# Side-chain recognition between a nanobody and a zinc-binding domain protein

The target is a zinc-binding domain-containing protein from Bacteroidales.

Target sequence: MVRGKTLFICTECKKVFMAPDVEYGAMAYSVPMPCKRCGSRRTLPVFQLLAYPVYKGIWETIEREKNEKNDNNENR

Starting nanobody, numbered sequentially rather than by an antibody scheme: EVQLVESGGGVVQPGGSLRLSCAASGFTFSDYAMYWYRQAAGIERELIAAIANYGLTAYVDSVKGRFTISRDNSENTMYLQMNSLRAEDTGLYYCARGASLYSGYYRYNYVDSWGQGTLVTVSS

Structure prediction before any mutation:
């Protein structure tokens, strides 16, 4: 569910950018939007900085699932 | 009671510097993310910088490279070092405490406490 837009901070390159606030699960958290400068998905809402440990887990889950999908989709 | 008191505002020429302080009391300062906002005449109050309790900082593009947010948890104080000031930096500067995700309704309560503001005027 898109809840509007919010400011994200990229933890890799420190770009602050506006992006859609998409509900992550049934919680208040947001899908980490890719950084508009460097493409990293290690992002979180600027207003939810206290939830950094939660977002670290979300980033790792997303990265693991993407890597597993890419590995399975490679042509032999 | 939560109190946030800004200080350090004043009149400065373009290119000058100011250091703002936000003295915090009435809560465990080291448990909160803190924010600087500013409001120019005729414009909505805008976020300019944020600092997590664990030190991560964020800046909007208009101040990045010129302003530095910092905090001293032992002094319960947040700072904003403003360099290379421009006329468009004129406005009221507010200290804000970030709402706890665990103490309220997360979606709607980004900031739960504001200071009174300190005026910064950049003019020739």
């Amino acid at each position: 569910m898109v809840r509007g837009k919010t400011l994200f901070i990229c933890t890799e390159c420190k770009k602050v950018f506006m992006a859609p606030d998409v509900e992550y699960g049934a919680m208040a958290y947001s899908v980490p939007m890719p950084c508009k400068r460097c493409g990293s998905r290690r992002t979180l809402p600027v207003f939810q900085l206290l939830a950094y440990p939660v977002y670290k887990g979300i980033w790792e889950t997303i990265e693991r699932e993407k890597n597993e999908k890419n590995d399975n989709n490679e042509n032999r | 009671e939560v109190q946030l008191v800004e200080s350090g505002g004043g009149v400065v020429q373009p290119g000058g510097s100011l250091r703002l302080s936000c003295a915090a009391s009435g809560f465990t300062f080291s448990d909160y993310a803190m924010y600087w906002y500013r409001q120019a005449a005729g414009i909505e109050r805008e976020l300019i910088a944020a600092i997590a309790n664990y030190g991560l900082t964020a800046y909007v593009d208009s101040v990045k490279g010129r302003f530095t947010i910092s905090r001293d948890n032992s002094e319960n104080t947040m700072y904003l070092q403003m360099n290379s000031l421009r006329a468009e930096d004129t406005g009221l500067y507010y200290c804000a405490r970030g709402a706890s995700l665990y103490s309220g309704y997360y979606r709607y309560n980004y900031v739960d406490s504001w200071g009174q503001g300190t005026l910064v005027t950049v003019s020739s």

All structures and binding effects described here come from computation, not from measurement.

## CDR2 and its neighbours

Consider first the mutation of binder tyrosine 54 to aspartate. It is predicted to hurt binding. In the starting design, which remains the incumbent, this CDR2 tyrosine hydrogen-bonds to the backbone of target Leu49 and rests against target Tyr52. The mutant cannot be placed reliably on the target, probably because a short, charged aspartate has neither the reach nor the aromatic surface of tyrosine.

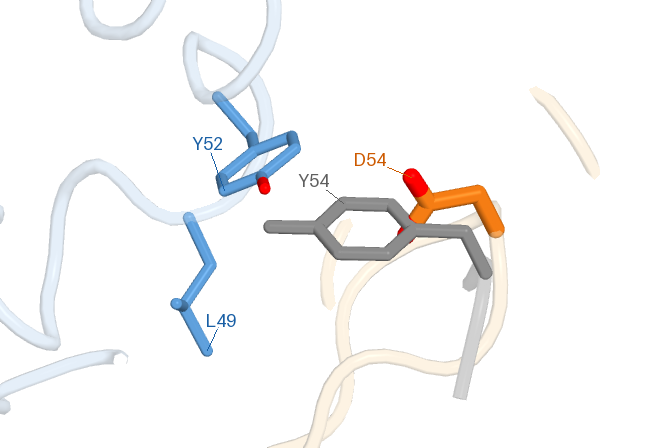
Tyrosine 54 to aspartate, with the old side chain in gray, the new one in orange, and target Leu49 and Tyr52 in blue. Here and below, any dashes link polar atoms that lie close in one sampled model; a bond that most other predictions lack is treated as absent in the text.

With alanine 58 changed to valine, also in CDR2, predicted binding is preserved. The alanine lies against target Ile9, and valine keeps that contact while reaching target Val46. Elsewhere, binder Tyr54 gains packing with target Leu49, and binder Leu101 with target Tyr29. The site appears to have room for a small branched side chain, but the added contacts bring no clear advantage, and alanine stays.

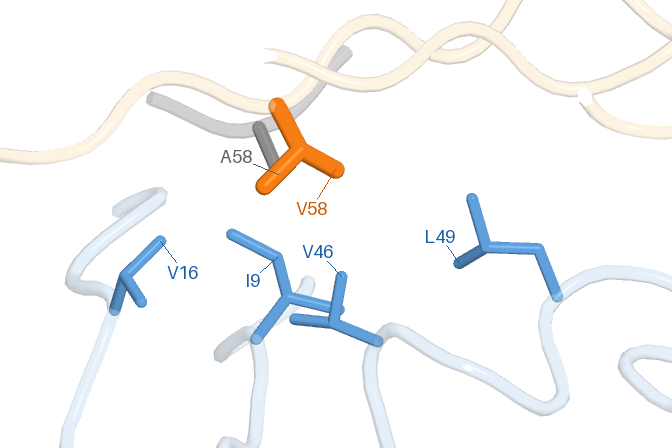
Alanine 58 to valine, among target Ile9, Val16, Val46 and Leu49.

The mutant combining alanine 58 to phenylalanine with leucine 101 to asparagine is modelled as a far worse binder than the incumbent. Beforehand, binder Ala58 touches target Ile9, and Leu101 in CDR3 touches target Gln48 and Ala51; afterwards, no dependable complex emerges. The ring may overfill a space that accepts valine, or the polar amide may forfeit the leucine's packing, but the two effects cannot be separated.

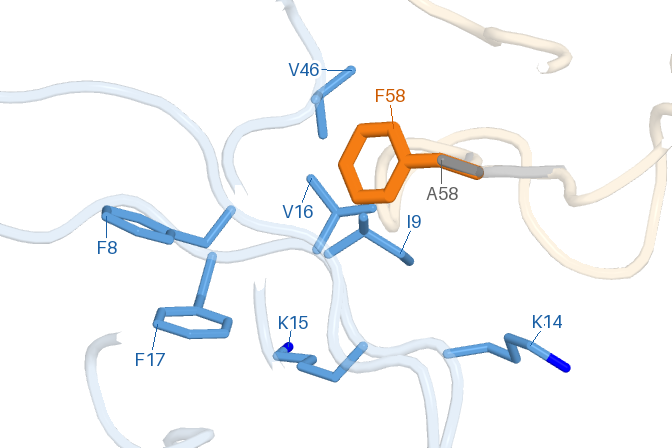
Alanine 58 to phenylalanine, overlaid on the incumbent's pose, with target Phe8, Ile9, Lys14 to Phe17, and Val46.

Carrying tyrosine 35 to threonine and threonine 57 to valine, the binder is expected to hold the target much more weakly than the incumbent does. Tyr35 in CDR1 hydrogen-bonds to the backbone of target Val46 and packs against target Val46 and Phe47, whereas Thr57 in CDR2 only grazes target Ile9 and Lys14. The mutant's placement is uncertain. Losing the tyrosine is the likelier cause, though a double mutant cannot establish that.

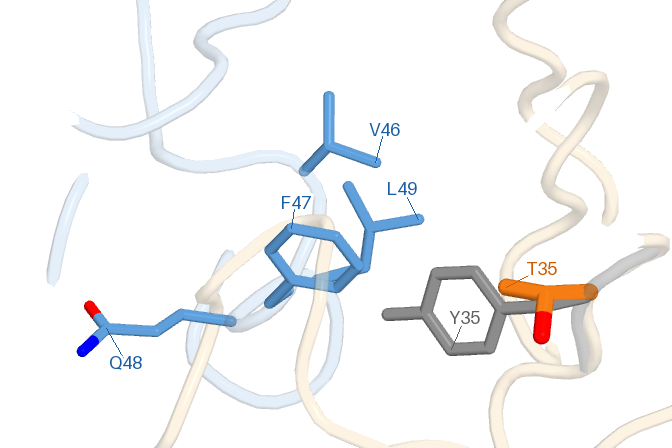
Tyrosine 35 to threonine, overlaid on the incumbent's pose, beside target Val46 to Leu49.

The computed effect on affinity of alanine 52 to leucine is strongly detrimental. The methyl group of this CDR2 alanine sits against target Leu49, and with leucine in its place the binder finds no convincing fit. Both side chains are nonpolar, so size is the likely difficulty: where a methyl already meets the target, a longer branch may hold the surfaces apart.

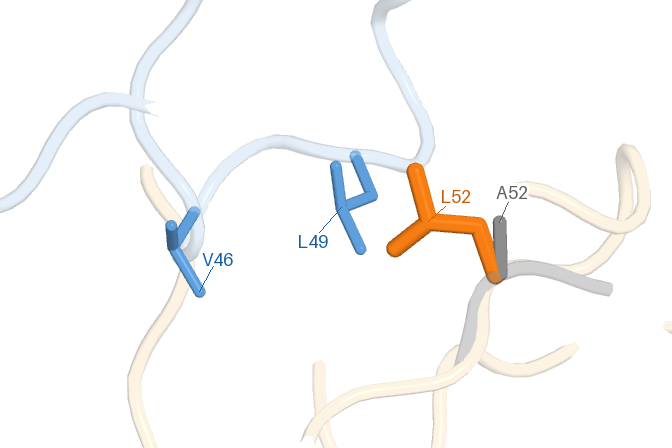
Alanine 52 to leucine, overlaid on the incumbent's pose, near target Val46 and Leu49.

In terms of predicted binding, tyrosine 35 to tryptophan makes the binder inferior to the incumbent. The tyrosine's hydrogen bond and packing at target Val46 and Phe47 give way to an ill-defined complex. Tryptophan is also aromatic and can donate a hydrogen bond, but its ring system is wider and its donor sits elsewhere, so it probably cannot meet this target loop in the same geometry.

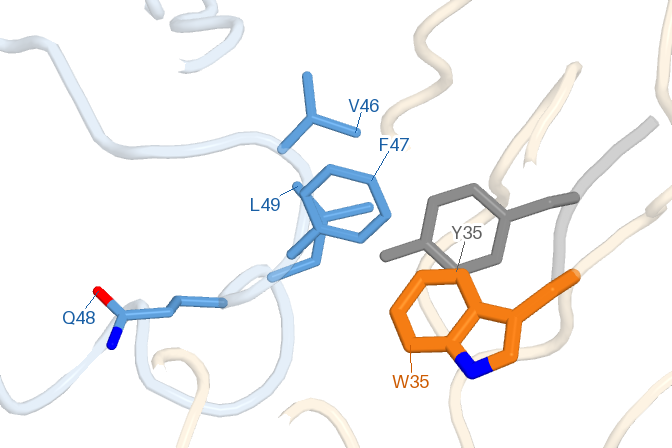
Tyrosine 35 to tryptophan, with target Val46, Phe47, Gln48 and Leu49.

Now take threonine 57 to tryptophan. It leaves predicted binding about unchanged. The threonine brushes target Ile9 and Lys14, and the tryptophan brushes only Ile9, suggesting that the extra bulk points away from the interface. Its neighbours do rearrange. Binder Tyr54 trades its hydrogen bond to target Leu49 for packing against target Leu50 and Pro53, while binder Leu56 moves from target Lys14 to Tyr52. These exchanges seem to cancel, and the mutation is not kept.

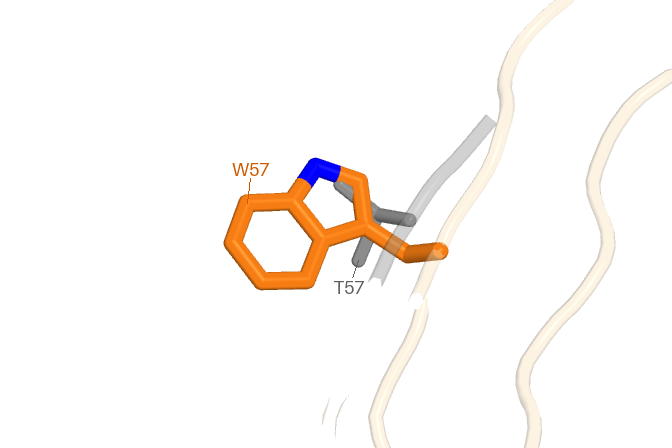
Threonine 57 to tryptophan, with no target residue near enough to be drawn.

## CDR3 and the contacts around target Val46 to Leu50

Modelled binding improves when glycine 104 is changed to tyrosine, and this mutant becomes the incumbent. Neither residue at this CDR3 position makes lasting contact with the target, so direct packing does not explain the gain. However, binder Arg107 no longer lies close to the like charge of target Arg3. Replacing a flexible glycine may reshape the loop and ease that repulsion.

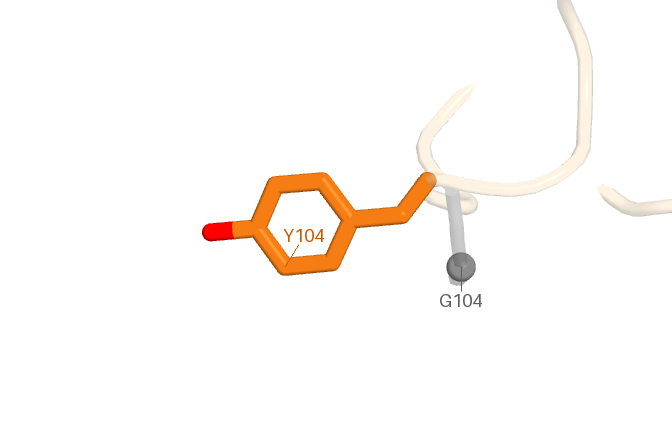
Glycine 104 to tyrosine, with the two binders superimposed and no target residue close enough to show.

Against this new incumbent, the tyrosine 35 to isoleucine mutant is predicted to be a far worse binder. Its contacts cannot be assigned with confidence. Isoleucine is hydrophobic, like target Val46 and Phe47, but it has no flat ring and no hydroxyl to offer the Val46 backbone. Nonpolar character alone seems insufficient here.

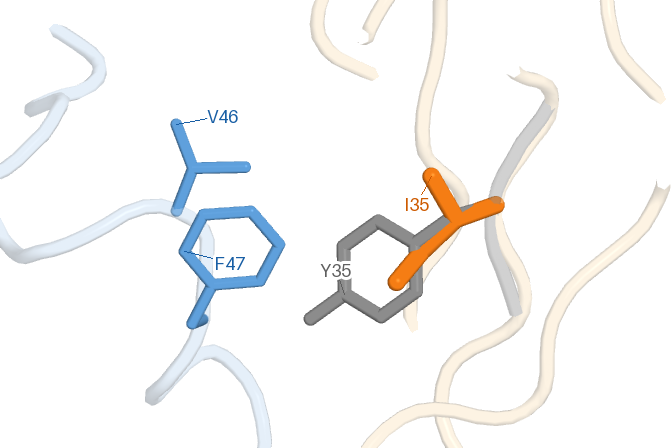
Tyrosine 35 to isoleucine, overlaid on the incumbent's pose, next to target Val46 and Phe47.

Carrying tyrosine 35 to tryptophan, this time alongside Tyr104, the binder forms a much weaker predicted interaction than the incumbent. Again no trustworthy arrangement replaces the tyrosine's contacts with target Val46 and Phe47. The change in CDR3 apparently does nothing to make the larger ring acceptable in CDR1.

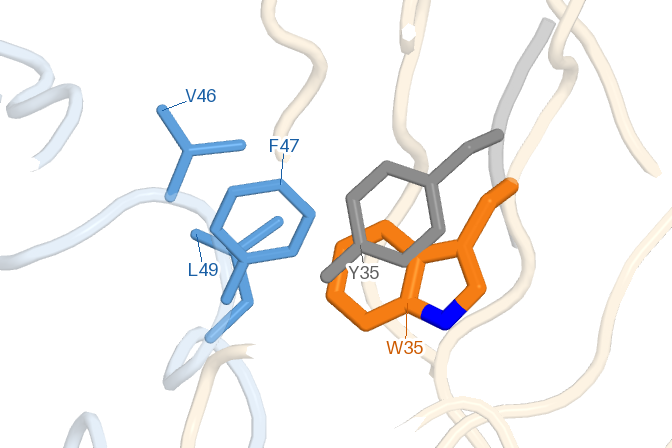
Tyrosine 35 to tryptophan, shown with target Val46, Phe47 and Leu49.

The expected effect on affinity of valine 111 to isoleucine is beneficial, and the mutation joins Tyr104 in the incumbent. This CDR3 position has no persistent target contact with either side chain, but binder Arg107 now packs against target Ala28. The extra methylene group may help settle the loop and so position other residues, although the contacts give only indirect support for that reading.

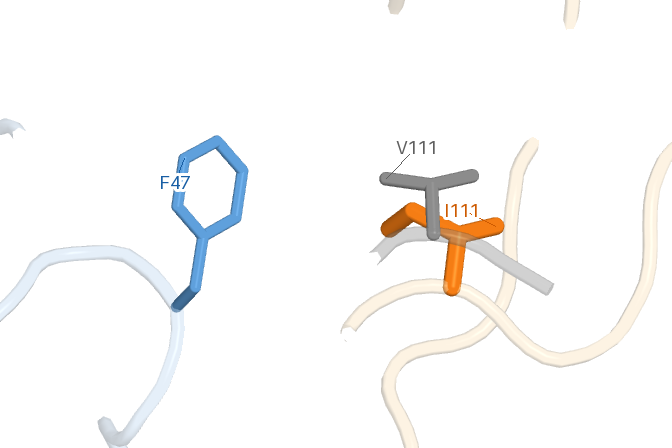
Valine 111 to isoleucine, shown with target Phe47.

As for tyrosine 35 to methionine, it leaves the binder far inferior to the incumbent in computed binding. No well-defined bound structure is obtained. Methionine can adapt to many nonpolar surfaces, but its flexible chain donates no hydrogen bond, and it probably substitutes poorly for a rigid ring against target Val46 and Phe47.

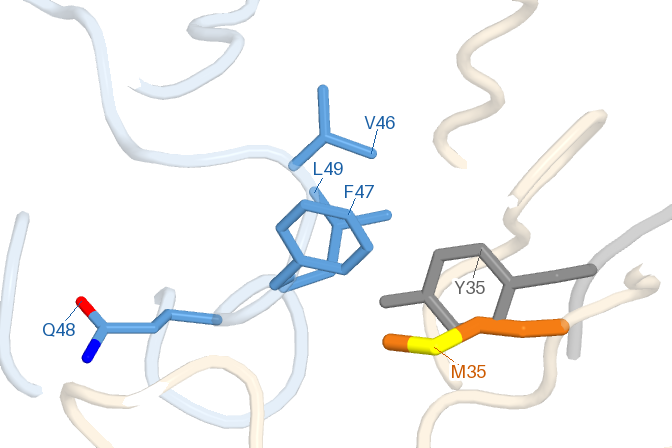
Tyrosine 35 to methionine, alongside target Val46 to Leu49.

Turn next to alanine 52 to aspartate. It is predicted to hurt binding severely. The alanine's contact with target Leu49 gives way to an uncertain placement of the whole binder. Aspartate adds bulk and would have to shed water from its charged group to lie against a hydrocarbon. Together with the leucine mutant, this suggests a position with little room to spare.

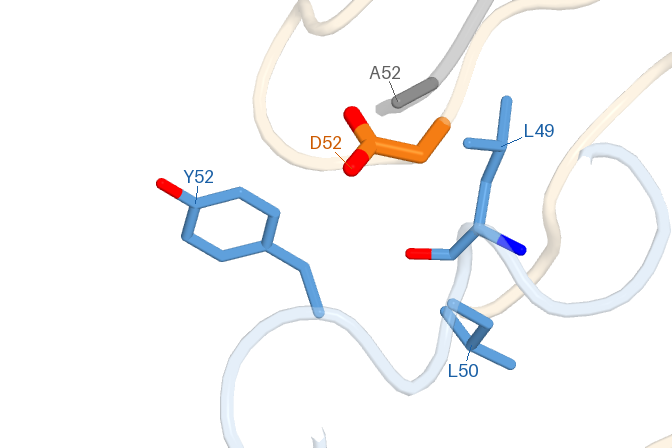
Alanine 52 to aspartate, with target Leu49, Leu50 and Tyr52.

Predicted binding is impaired by alanine 99 to asparagine in CDR3. Old and new side chains alike only skim target Leu50, and binder Ala33 even gains a contact with that leucine. The contacts therefore do not account for the loss. A larger, polar residue may be awkward within the loop itself, and the incumbent keeps its alanine.

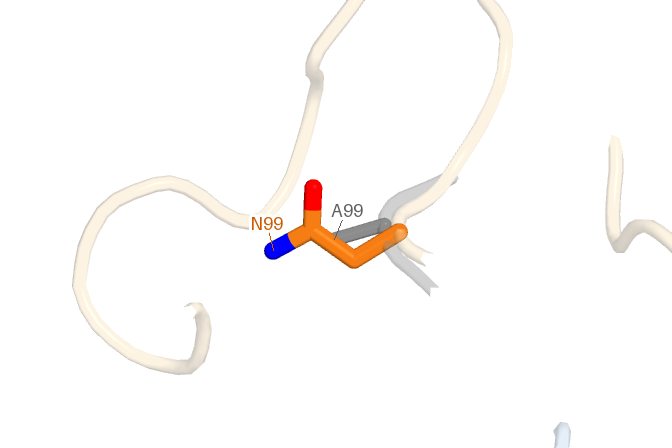
Alanine 99 to asparagine, with no target residue within drawing distance.

The leucine 56 to tryptophan mutant is computed to be a much poorer binder than the incumbent. There, this CDR2 leucine lies against target Ile9 and Lys14, both of which offer aliphatic surface. With tryptophan the binder has no reliable docking position. A plausible inference is that the broad, rigid indole does not fit the space that leucine occupies.

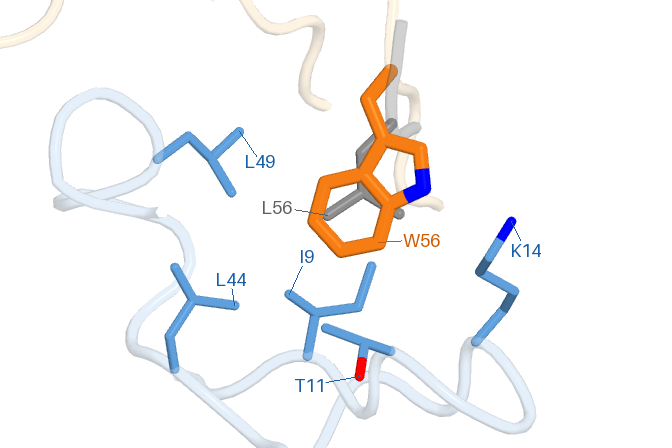
Leucine 56 to tryptophan, amid target Ile9, Thr11, Lys14, Leu44 and Leu49.

Bearing tyrosine 35 to glutamate, the binder makes a far weaker modelled interaction than the incumbent. The bound geometry is left unresolved. A charged glutamate cannot donate a hydrogen bond to the backbone of target Val46, and it is a poor partner for the ring of target Phe47. The replacements tried here all point to a need for tyrosine's particular combination of shape and hydroxyl.

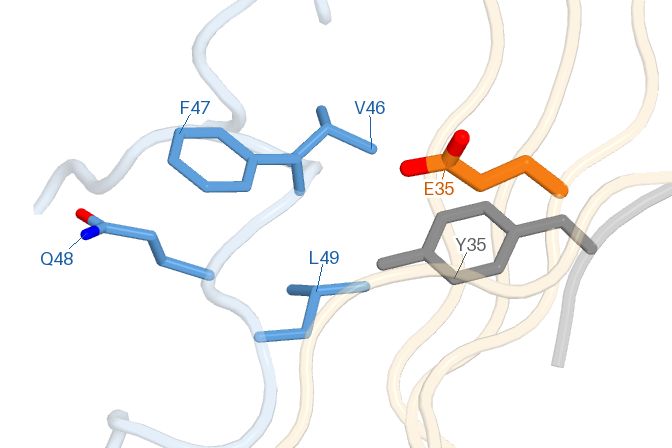
Tyrosine 35 to glutamate, beside target Val46, Phe47, Gln48 and Leu49.

## Positions 101 and 110 of CDR3

The predicted effect on affinity of leucine 101 to tyrosine together with tyrosine 110 to arginine is beneficial, and both pass into the incumbent. Binder Leu101, which by this stage touches target Leu50 and Ala51, becomes a tyrosine with no stable target contact. Binder Arg110 retains its predecessor's packing against target Phe47 and adds a hydrogen bond to target Thr6. Binder Tyr37, in the framework, also meets Phe47, while binder Arg107 leaves target Ala28. Arginine plausibly suits this site because it can lie against an aromatic ring while donating hydrogen bonds, but neither mutation can be credited alone.

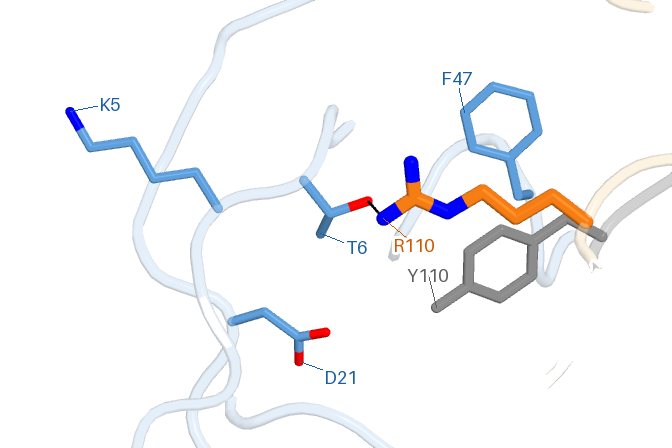
Tyrosine 110 to arginine, with target Lys5, Thr6, Asp21 and Phe47.

In terms of expected binding, tyrosine 101 to isoleucine makes the binder inferior to the incumbent. Unlike the tyrosine, isoleucine packs against target Leu50, and binder Tyr106, Arg107 and Asn109 gain contacts with target Gln48, Ala28 and Phe47, respectively. Yet binder Arg110 loses its hydrogen bond to target Thr6, and both it and binder Tyr37 come away from Phe47. Tyr101 is retained, and may act indirectly by favouring a loop shape that presents Arg110 to the target.

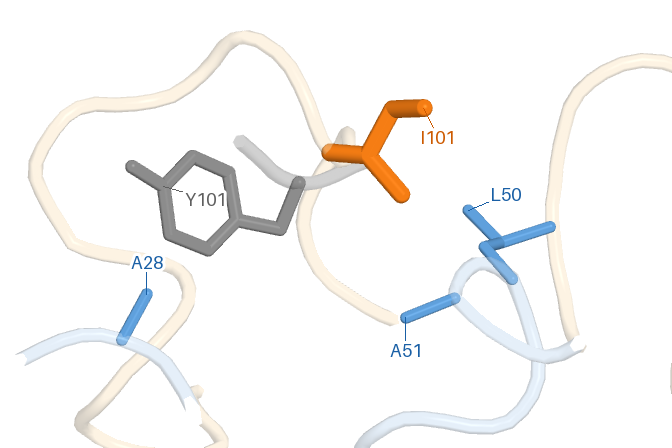
Tyrosine 101 to isoleucine, near target Ala28, Leu50 and Ala51.

## The interface as a whole

The best design overall carries glycine 104 to tyrosine, valine 111 to isoleucine, leucine 101 to tyrosine and tyrosine 110 to arginine. It is predicted to bind far better than the starting nanobody, and its interface is modelled with confidence.

Final sequence: EVQLVESGGGVVQPGGSLRLSCAASGFTFSDYAMYWYRQAAGIERELIAAIANYGLTAYVDSVKGRFTISRDNSENTMYLQMNSLRAEDTGLYYCARGASYYSYYYRYNRIDSWGQGTLVTVSS

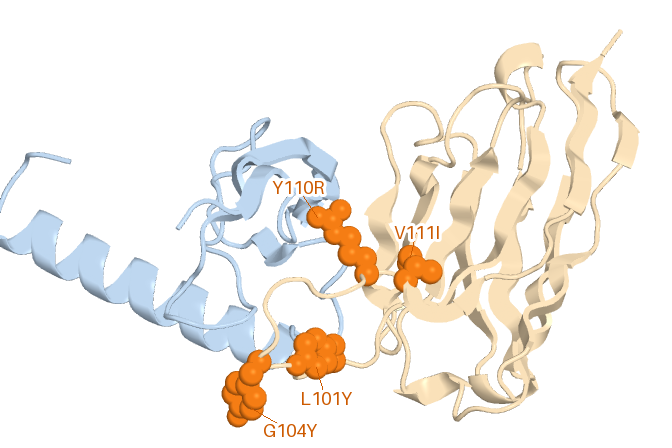
The whole final complex, with the target in pale blue, the binder in pale orange, and side chains that differ from the start as orange spheres.

The predictions favour a binder that grips the target's hydrophobic loop from Val46 to Leu49 by both side chains and backbone. Tyrosines at binder positions 35 and 54 supply aromatic packing and hydrogen bonds to that backbone. Binder Ala33 and Ala52 fit against target Leu49, while binder Tyr37, Leu47 and Arg110 gather around target Phe47, with the arginine also bonding to target Thr6.

On the adjoining surface, modest aliphatic residues are preferred: leucine at binder position 56 against target Lys14, and alanine or valine at 58 against target Ile9. The framework adds a salt bridge from Asp61 to target Lys15 and a hydrogen bond from Lys64 to the backbone of target Lys14, although Lys64 also lies near the like charge of target Arg37. Neither framework position is tested here.

In CDR3, the predictions favour Tyr104, Ile111 and the pairing of Tyr101 with Arg110, although of these only the arginine steadily touches the target. They argue against replacing Tyr35, even with another aromatic, against added bulk at 52 or 56, and against aspartate at 52 or 54, asparagine at 99 and isoleucine at 101. Extra packing elsewhere appears to be a poor exchange for Arg110's hold on target Thr6 and Phe47.